The surface covered by the binder was a helical region of the putative type IV secretion system lipoprotein VirB7 from Moraxella, where leucine, alanine and valine lay among charged glutamates and lysines. The binder was a nanobody (VHH) of 116 residues.

Target sequence: MKKLIITASALIALAGCSEKTYTADYLLTDKAKRMEILEACKANKQSTENCTNANTAQAAINRNITAKKNELNHLKYKLLKRQQMNQQFQNSLFKEQGIAQEKELAEKVAKAELALENAKSQ

Starting nanobody sequence: EVQLVESGGGLVQAGGSLGLSCSASGLILSNAATGWYRQAPGKQREFVARIVSSGITVYADTVKGRFTISRDNAKNTVYLQMNSLKPEDTAVYYCSSWETVTDDYWGQGTLVTVSS

The predicted pose of the binder on its target:
């Protein structure tokens, strides 16, 4: 009877009536819950399904952060190259167009910086 | 070694003004894109303003018309003039500068507190 009670209590605790299952899509939007679940997974205190879903959500977030960083770096490279060309070829047919393109690239870099910060906060 | 040093932070009343400075050593700011970022306690860092090597300026929408970024090439210093300050402008302000695609150089930050 004590062994059955302990076994039943362990099964009840593992099945946890208070343990809610969260989808990966939900955990994309709820950073606090995602982080809570991921920490519990490291301690073996969370369901396999929630650990899988939280890791899936975090992996998607990490991919998006990498994508935003790559876009930012690409735009920085373009801006630096445009600046070098504008400095080197000031007597070209492209002088006014080159200055306008530099300004446009500087604005795109600023927007990409914001996109990266938003991705990091998700 | 590159160093960026911010100065000019402090306490100011709402509606007031402050000027921030970012002095550089080991980096020529006229060859760089230099900007200001800010981070309020418990919030993510956000872009404020940038001046690129050519002198083109870019501003965040939240500060357009109130803040002005400028550069003194002889002093190797970038400035942020902040006017019509609001309590929501309270943050640590960071100077950041880059010449290449690699990670930005950053200063230590200067605290701006805008009281109501």
């Amino acid at each position: 009877m004590k062994k059955l009670i302990i076994t039943a209590s362990a099964l009840i605790a593992l099945a946890g009536c208070s343990e809610k299952t969260y989808t990966a899509d939900y955990l994309l939007t709820d950073k606090a819950k995602r982080m809570e679940i991921l920490e519990a997974c490291k301690a073996n205190k969370q369901s396999t399904e929630n650990c899988t879903n939280a890791n899936t959500a975090q992996a998607a977030i990490n991919r998006n952060i990498t994508a935003k960083k790559n876009e930012l770096n690409h735009l920085k490279y373009k801006l630096l190259k445009r600046q070098q060309m504008n400095q080197q070829f000031q007597n070209s047919l492209f002088k006014e167009q080159g200055i306008a393109q530099e300004k446009e690239l500087a604005e795109k870099v600023a927007k990409a910086e914001l996109a990266l910060e938003n991705a990091k906060s998700q | 070694e590159v160093q960026l040093v911010e100065s000019g932070g402090g306490l100011v009343q709402a509606g007031g003004s402050l000027g921030l400075s970012c002095s550089a050593s080991g980096l020529i700011l006229s060859n760089a894109a230099t900007g200001w970022y800010r981070q309020a306690p418990g919030k993510q860092r956000e872009f404020v303003a940038r001046i690129v090597s050519s002198g083109i300026t870019v501003y965040a929408d939240t500060v357009k018309g109130r803040f002005t970024i400028s550069r003194d090439n002889a002093k190797n210093t970038v400035y942020l003039q902040m006017n019509s300050l609001k309590p929501e402008d309270t943050a640590v302000y960071y100077c950041s500068s880059w010449e290449t695609v690699t990670d930005d150089y950053w200063g230590q930050g200067t605290l701006v507190t805008v009281s109501s």

All structures, and all judgments of whether a substitution strengthened, weakened or preserved binding, were computed rather than measured. Residues were numbered sequentially along each chain, not by an antibody convention. Each candidate was made from and compared with the working design, the best nanobody up to that point. Initially this was the starting sequence, which could not be placed on the target with confidence.

With Ser54 to Asn in CDR2 and Trp98 to Pro in CDR3, the predicted hold of the binder on the target loosened. Neither design had a reliable binding geometry, so the loss could not be traced to a contact or to either substitution.

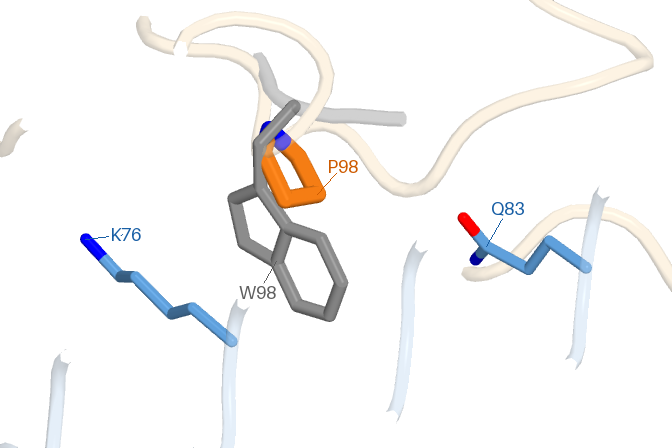
Trp98 to Pro near target Lys76 and Gln83, with the earlier binder superimposed on the new pose (old side chain gray, new side chain orange, target residues blue). Only one of the repeated predictions is pictured each time, with dashes for its possible hydrogen bonds; only those that persist from model to model count as bonds in the text.

The variant carrying Val58 to His, in CDR2, was predicted to bind less tightly than the working design. A polar ring replaced a branched hydrocarbon, but its placement was too uncertain to explain the result.

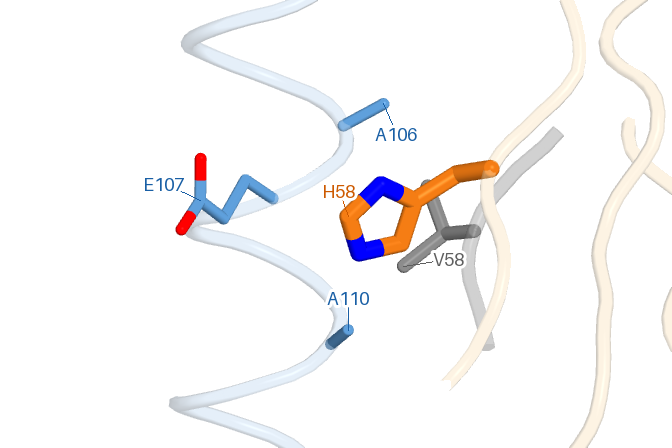
Val58 to His, with target Ala106, Glu107 and Ala110.

As a result of Arg50 to Tyr and Ile56 to Lys, both in CDR2, computed affinity was lost. The pair removed one positive charge and introduced another at a formerly hydrophobic position. The pose remained unresolved, and their effects could not be separated.

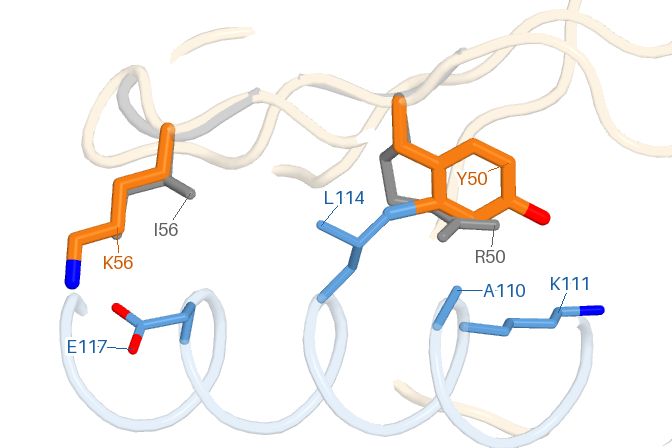
Arg50 to Tyr and Ile56 to Lys near target Ala110, Lys111, Leu114 and Glu117, with the earlier binder superimposed on the new pose.

With Val58 to Ala, the modelled hold on the target weakened. Alanine offered less hydrophobic surface than valine, a possible cause that no dependable structure was available to confirm.

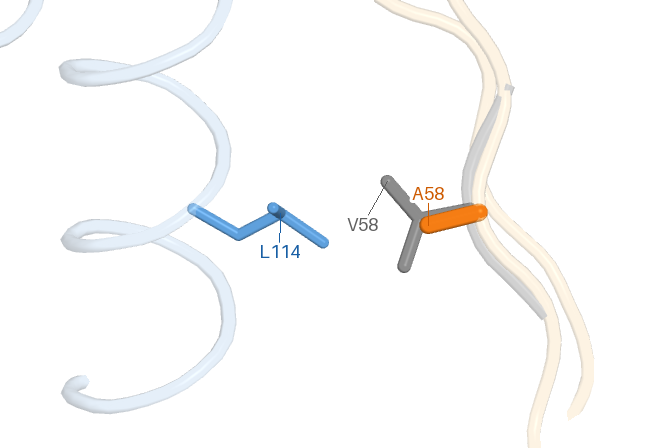
Val58 to Ala near target Leu114, with the earlier binder superimposed on the new pose.

The Val58 to Ile variant was expected to bind about as tightly as the working design. Ile58 rested against target Ala106 and Glu107, but the substitution was not retained. Set beside histidine and alanine, it suggested that this position preferred a branched aliphatic side chain.

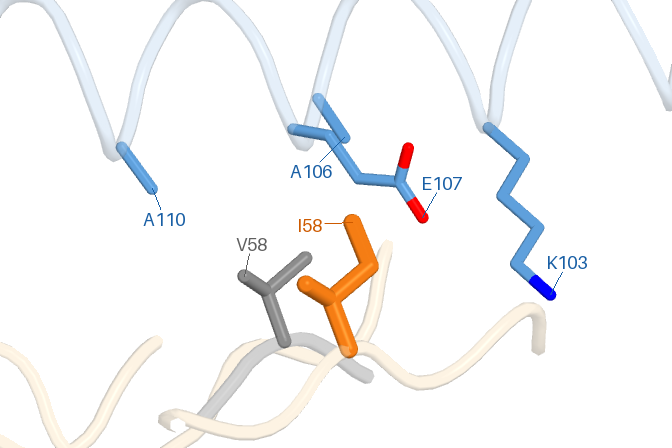
Val58 to Ile, with target Lys103, Ala106, Glu107 and Ala110.

After Ser53 to Tyr in CDR2 and Asp104 to Asn in CDR3, predicted affinity was neither gained nor lost. Adding an aromatic ring and removing a negative charge left the binder's orientation in doubt, with no contacts to interpret.

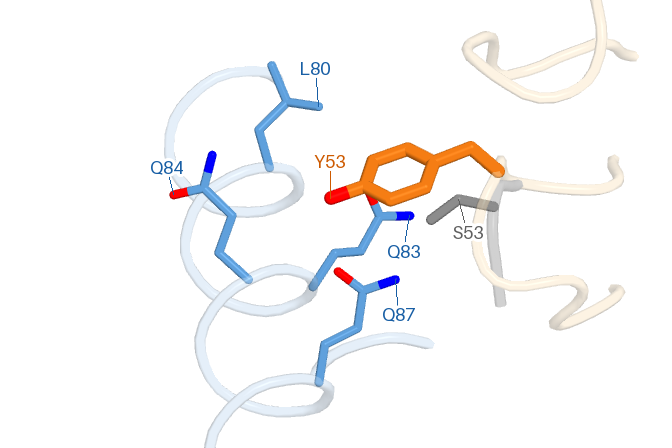
Ser53 to Tyr, with target Leu80, Gln83, Gln84 and Gln87.

With Trp98 to Phe, the computed hold was essentially unchanged. The smaller aromatic ring appeared to be tolerated, although this comparison again involved two uncertain poses.

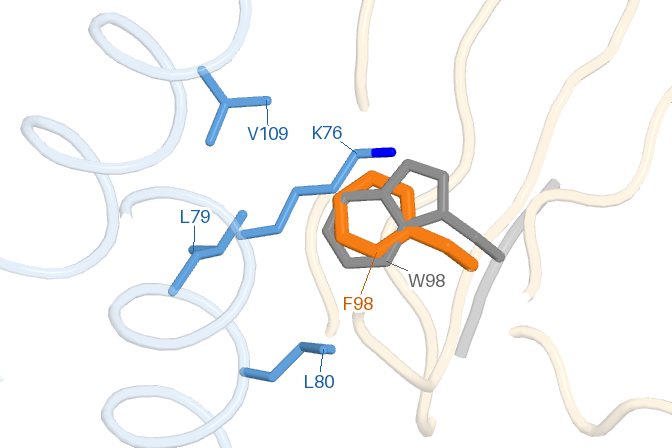
Trp98 to Phe, with target Lys76, Leu79, Leu80 and Val109.

The complex formed by the Ser54 to Ile variant was predicted to be about as tight as that of the working design. Isoleucine, which had no hydroxyl to offer, leaned on target Glu102 without evident benefit. The starting sequence remained the working design.

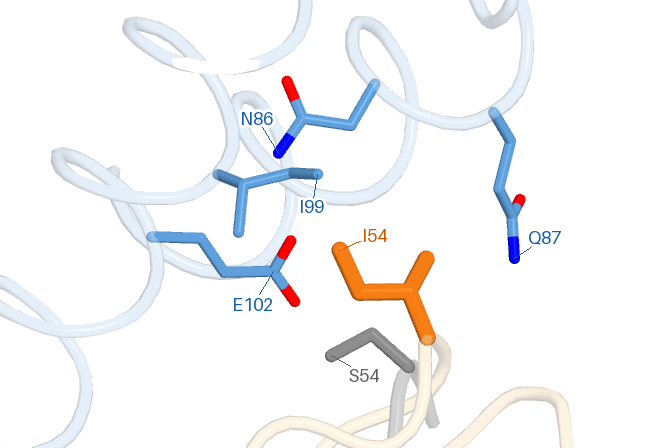
Ser54 to Ile, with target Asn86, Gln87, Ile99 and Glu102.

As a result of Arg50 to Leu, predicted affinity rose greatly, and this candidate became the working design. Whereas the arginine had no reliable placement, Leu50 packed against target Ala106. A compact hydrophobic residue plausibly suited this nonpolar spot better than a long, charged one that was costly to bury. Tyrosine had also removed the charge, but it was bulkier and had been tested only alongside Ile56 to Lys.

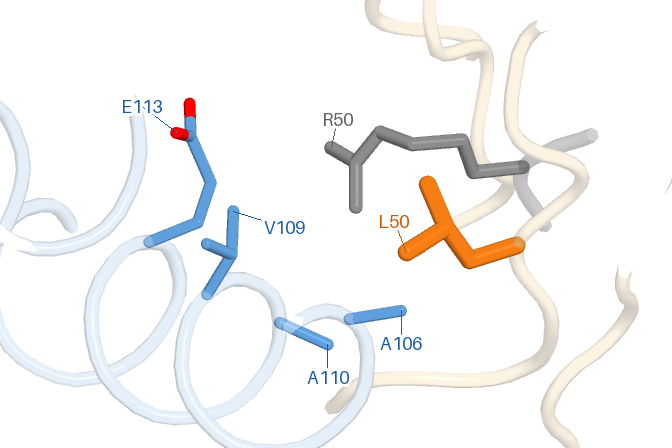
Arg50 to Leu, with target Ala106, Val109, Ala110 and Glu113.

With Val52 to Thr in CDR2 and Trp98 to Phe, the modelled hold stayed about the same. Val52 had only grazed the target, whereas Thr52 packed against its Glu102 and formed a hydrogen bond to it. Phe98 kept the tryptophan's contacts with target Lys76, Leu79 and Val109 and added Leu80. Elsewhere, binder Val58 met target Lys103 while binder Leu50 left target Ala106, and target Lys76 exchanged a salt bridge with binder Asp104 for a backbone hydrogen bond with binder Asp103. These gains and losses may have cancelled, and the pair was not adopted.

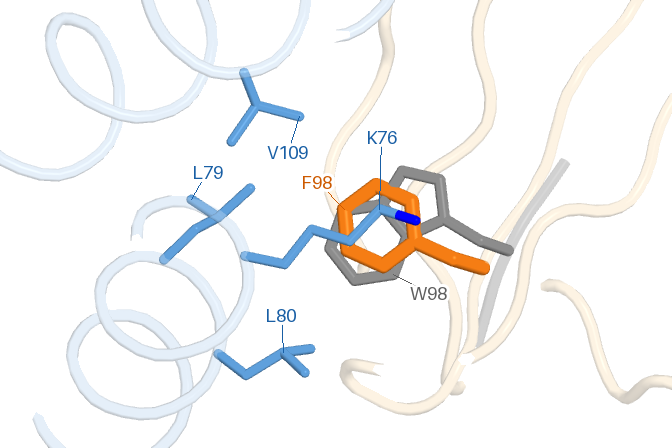
Trp98 to Phe, shown among target Lys76, Leu79, Leu80 and Val109.

The variant combining Trp98 to Pro with Asp104 to Asn was predicted to bind far less tightly than the working design. Pro98 touched target Lys76 and Glu113 and made a backbone hydrogen bond with the lysine, but gave up the tryptophan's packing on Leu79 and Val109. Asn104 lay against target Glu113 without the aspartate's repulsion, yet lost the salt bridge to Lys76. Binder Val101 also parted from target Tyr77, although binder Trp106 gained a hydrogen bond to target Glu117. Loss of the aromatic ring was a likely contributor, since both proline-containing candidates fared worse, but neither isolated it.

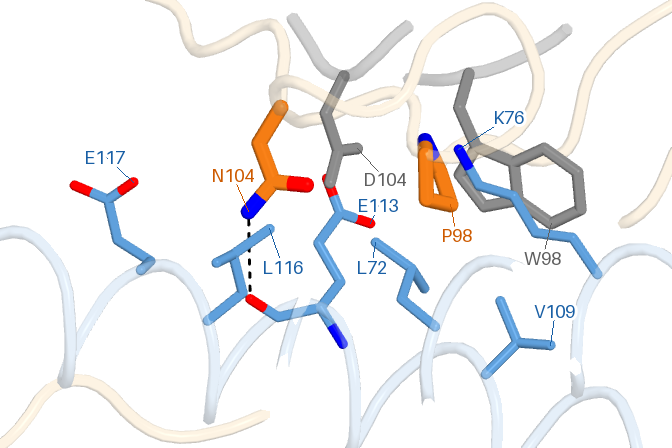
Trp98 to Pro and Asp104 to Asn near target Leu72, Lys76, Val109, Glu113, Leu116 and Glu117, with the earlier binder superimposed on the new pose.

Through Val52 to Thr alone, computed affinity was gained, and the substitution joined Leu50 in the working design. Like valine, threonine only brushed target Gln83, Glu102 and Ala106, and it no longer reached Leu79, so the contacts did not explain the gain. Its hydroxyl may have suited the polar neighbours better than a methyl group. The result also implied that Phe98 had offset this benefit in the earlier pair.

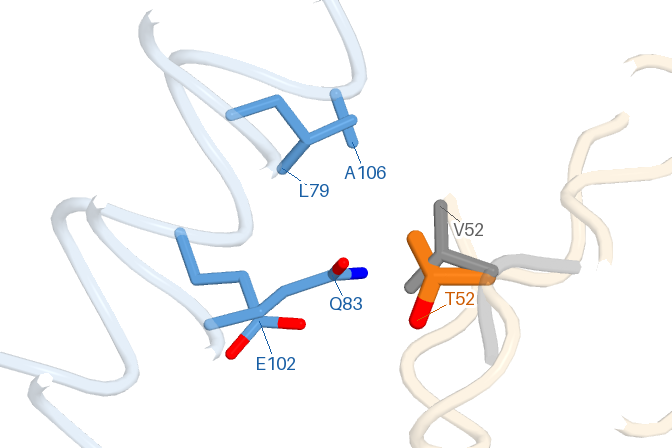
Val52 to Thr, with target Leu79, Gln83, Glu102 and Ala106.

With Ile56 to Val and Val58 to Ile, the predicted hold tightened, and both were carried forward. The smaller Val56 preserved the packing against target Glu102 and Lys103. Ile58 spanned target Lys103, Ala106 and Glu107, where valine had engaged only Glu107, while binder Leu50 lost its contact with Ala106. The longer side chain probably covered the helix more fully, including the hydrocarbon stems of its charged residues. However, Ile58 alone had been neutral in the starting sequence, so the gain could be assigned only to the pair in this background.

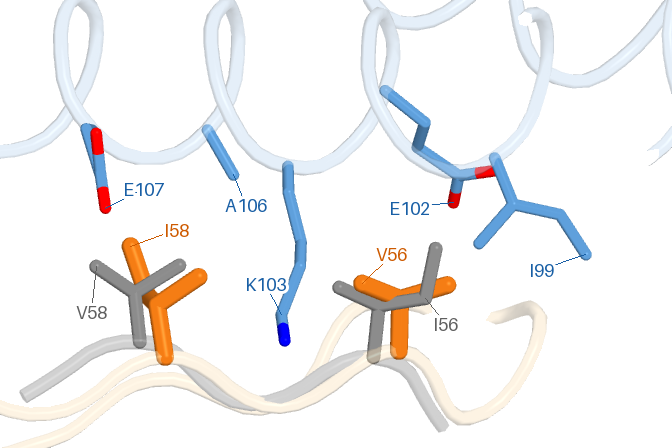
Val58 to Ile and Ile56 to Val, with target Ile99, Glu102, Lys103, Ala106 and Glu107.

The Ser54 to Thr variant was computed to bind about as tightly as the working design and was set aside. Threonine preserved the serine's hydrogen bond to target Glu102 and added packing on Gln83 and Gln87, while binder Gln44 met target Asn118. These extra contacts with polar side chains apparently contributed little.

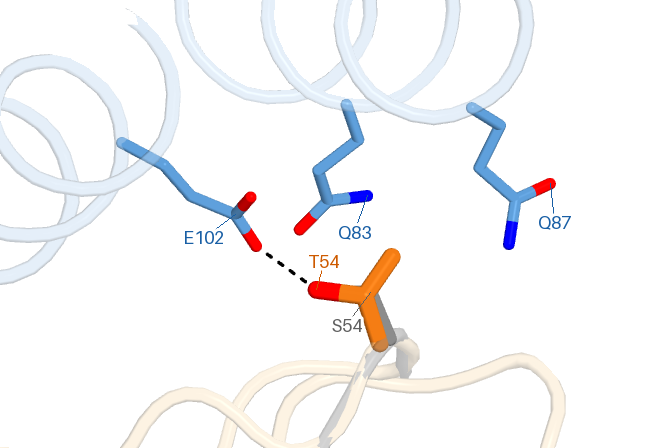
Ser54 to Thr, with target Gln83, Gln87 and Glu102.

As a result of Thr102 to Glu in the binder's CDR3, predicted affinity fell sharply. The threonine had only skimmed target Asn73, and the glutamate found no stable partner. Binder Asp104 lost its salt bridge to target Lys120 and moved away from the like charge of Glu117, which also lost its hydrogen bond from binder Trp106. New packing of binder Arg45 and Leu50 on target Glu117 and Ala106, respectively, did not compensate. Another negative charge in an already acidic loop may have shifted it on the helix.

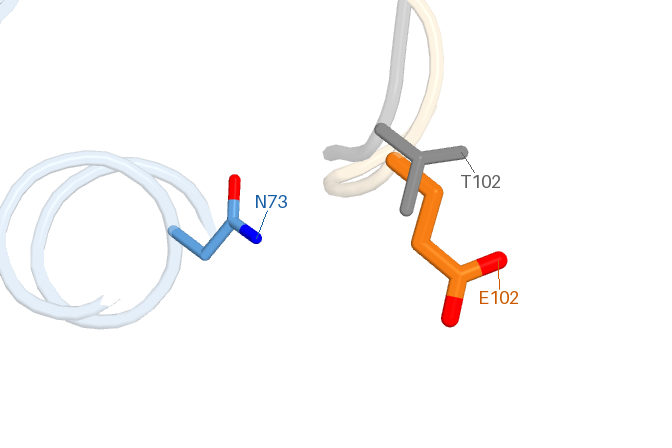
Binder Thr102 to Glu, with target Asn73.

With Ser54 to Thr and, in CDR3, Glu99 to Gln, the expected hold was much as before, and the working design was kept. Thr54 again maintained the hydrogen bond to target Glu102 and touched Gln83, and binder Leu50 regained target Ala106. Gln99, like the glutamate, made only glancing contact with target Leu80, which suggested that this charge mattered little.

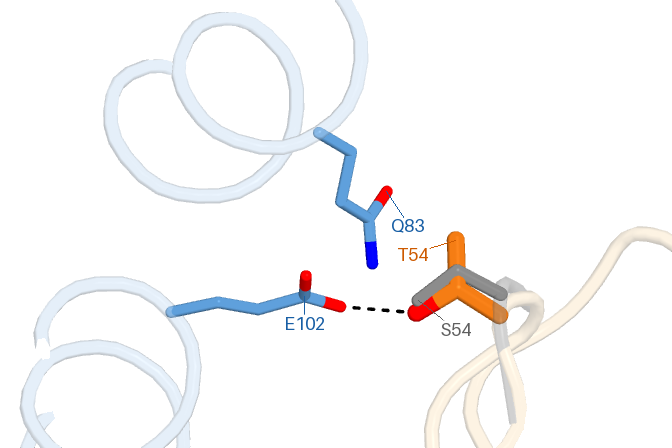
Ser54 to Thr, with target Gln83 and Glu102.

The best design overall carried Arg50 to Leu, Val52 to Thr, Ile56 to Val and Val58 to Ile, all in CDR2. It had a confidently modelled interface and was predicted to bind far better than the starting nanobody.

Final sequence: EVQLVESGGGLVQAGGSLGLSCSASGLILSNAATGWYRQAPGKQREFVALITSSGVTIYADTVKGRFTISRDNAKNTVYLQMNSLKPEDTAVYYCSSWETVTDDYWGQGTLVTVSS

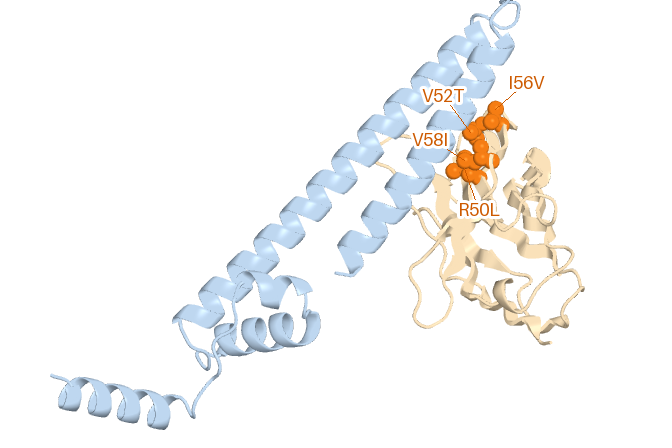
The whole final complex, with the target pale blue, the binder pale orange and the side chains that differ from the start as orange spheres.

Taken together, the predictions favored a CDR2 with compact, uncharged side chains facing the target. Leucine in place of arginine at binder position 50 gave the largest gain; because its own contact came and went, removing the arginine may have mattered most. The hydroxyls of Thr52 and Ser54 both formed hydrogen bonds to target Glu102 in the final model, while the branched Val56 and Ile58 together covered target Glu102, Lys103, Ala106 and Glu107.

In CDR3, the predictions favored an aromatic residue at position 98, preferably tryptophan, against target Lys76, Leu79, Leu80 and Val109. Binder Val101 packed on target Asn73, Lys76 and Tyr77, binder Asp103 made a backbone hydrogen bond to target Lys76, and binder Asp104 paired with target Lys120 despite nearby glutamates. The framework residues Tyr37, Arg45, Phe47 and Trp106, which were never varied, covered target Ala110, Glu113, Leu114 and Glu117. The predictions argued against glutamate at binder position 102 and, less firmly given the uncertain poses, histidine or alanine at 58. Proline at 98 and the combination of Tyr50 with Lys56 were also disfavored, although only on the evidence of paired substitutions.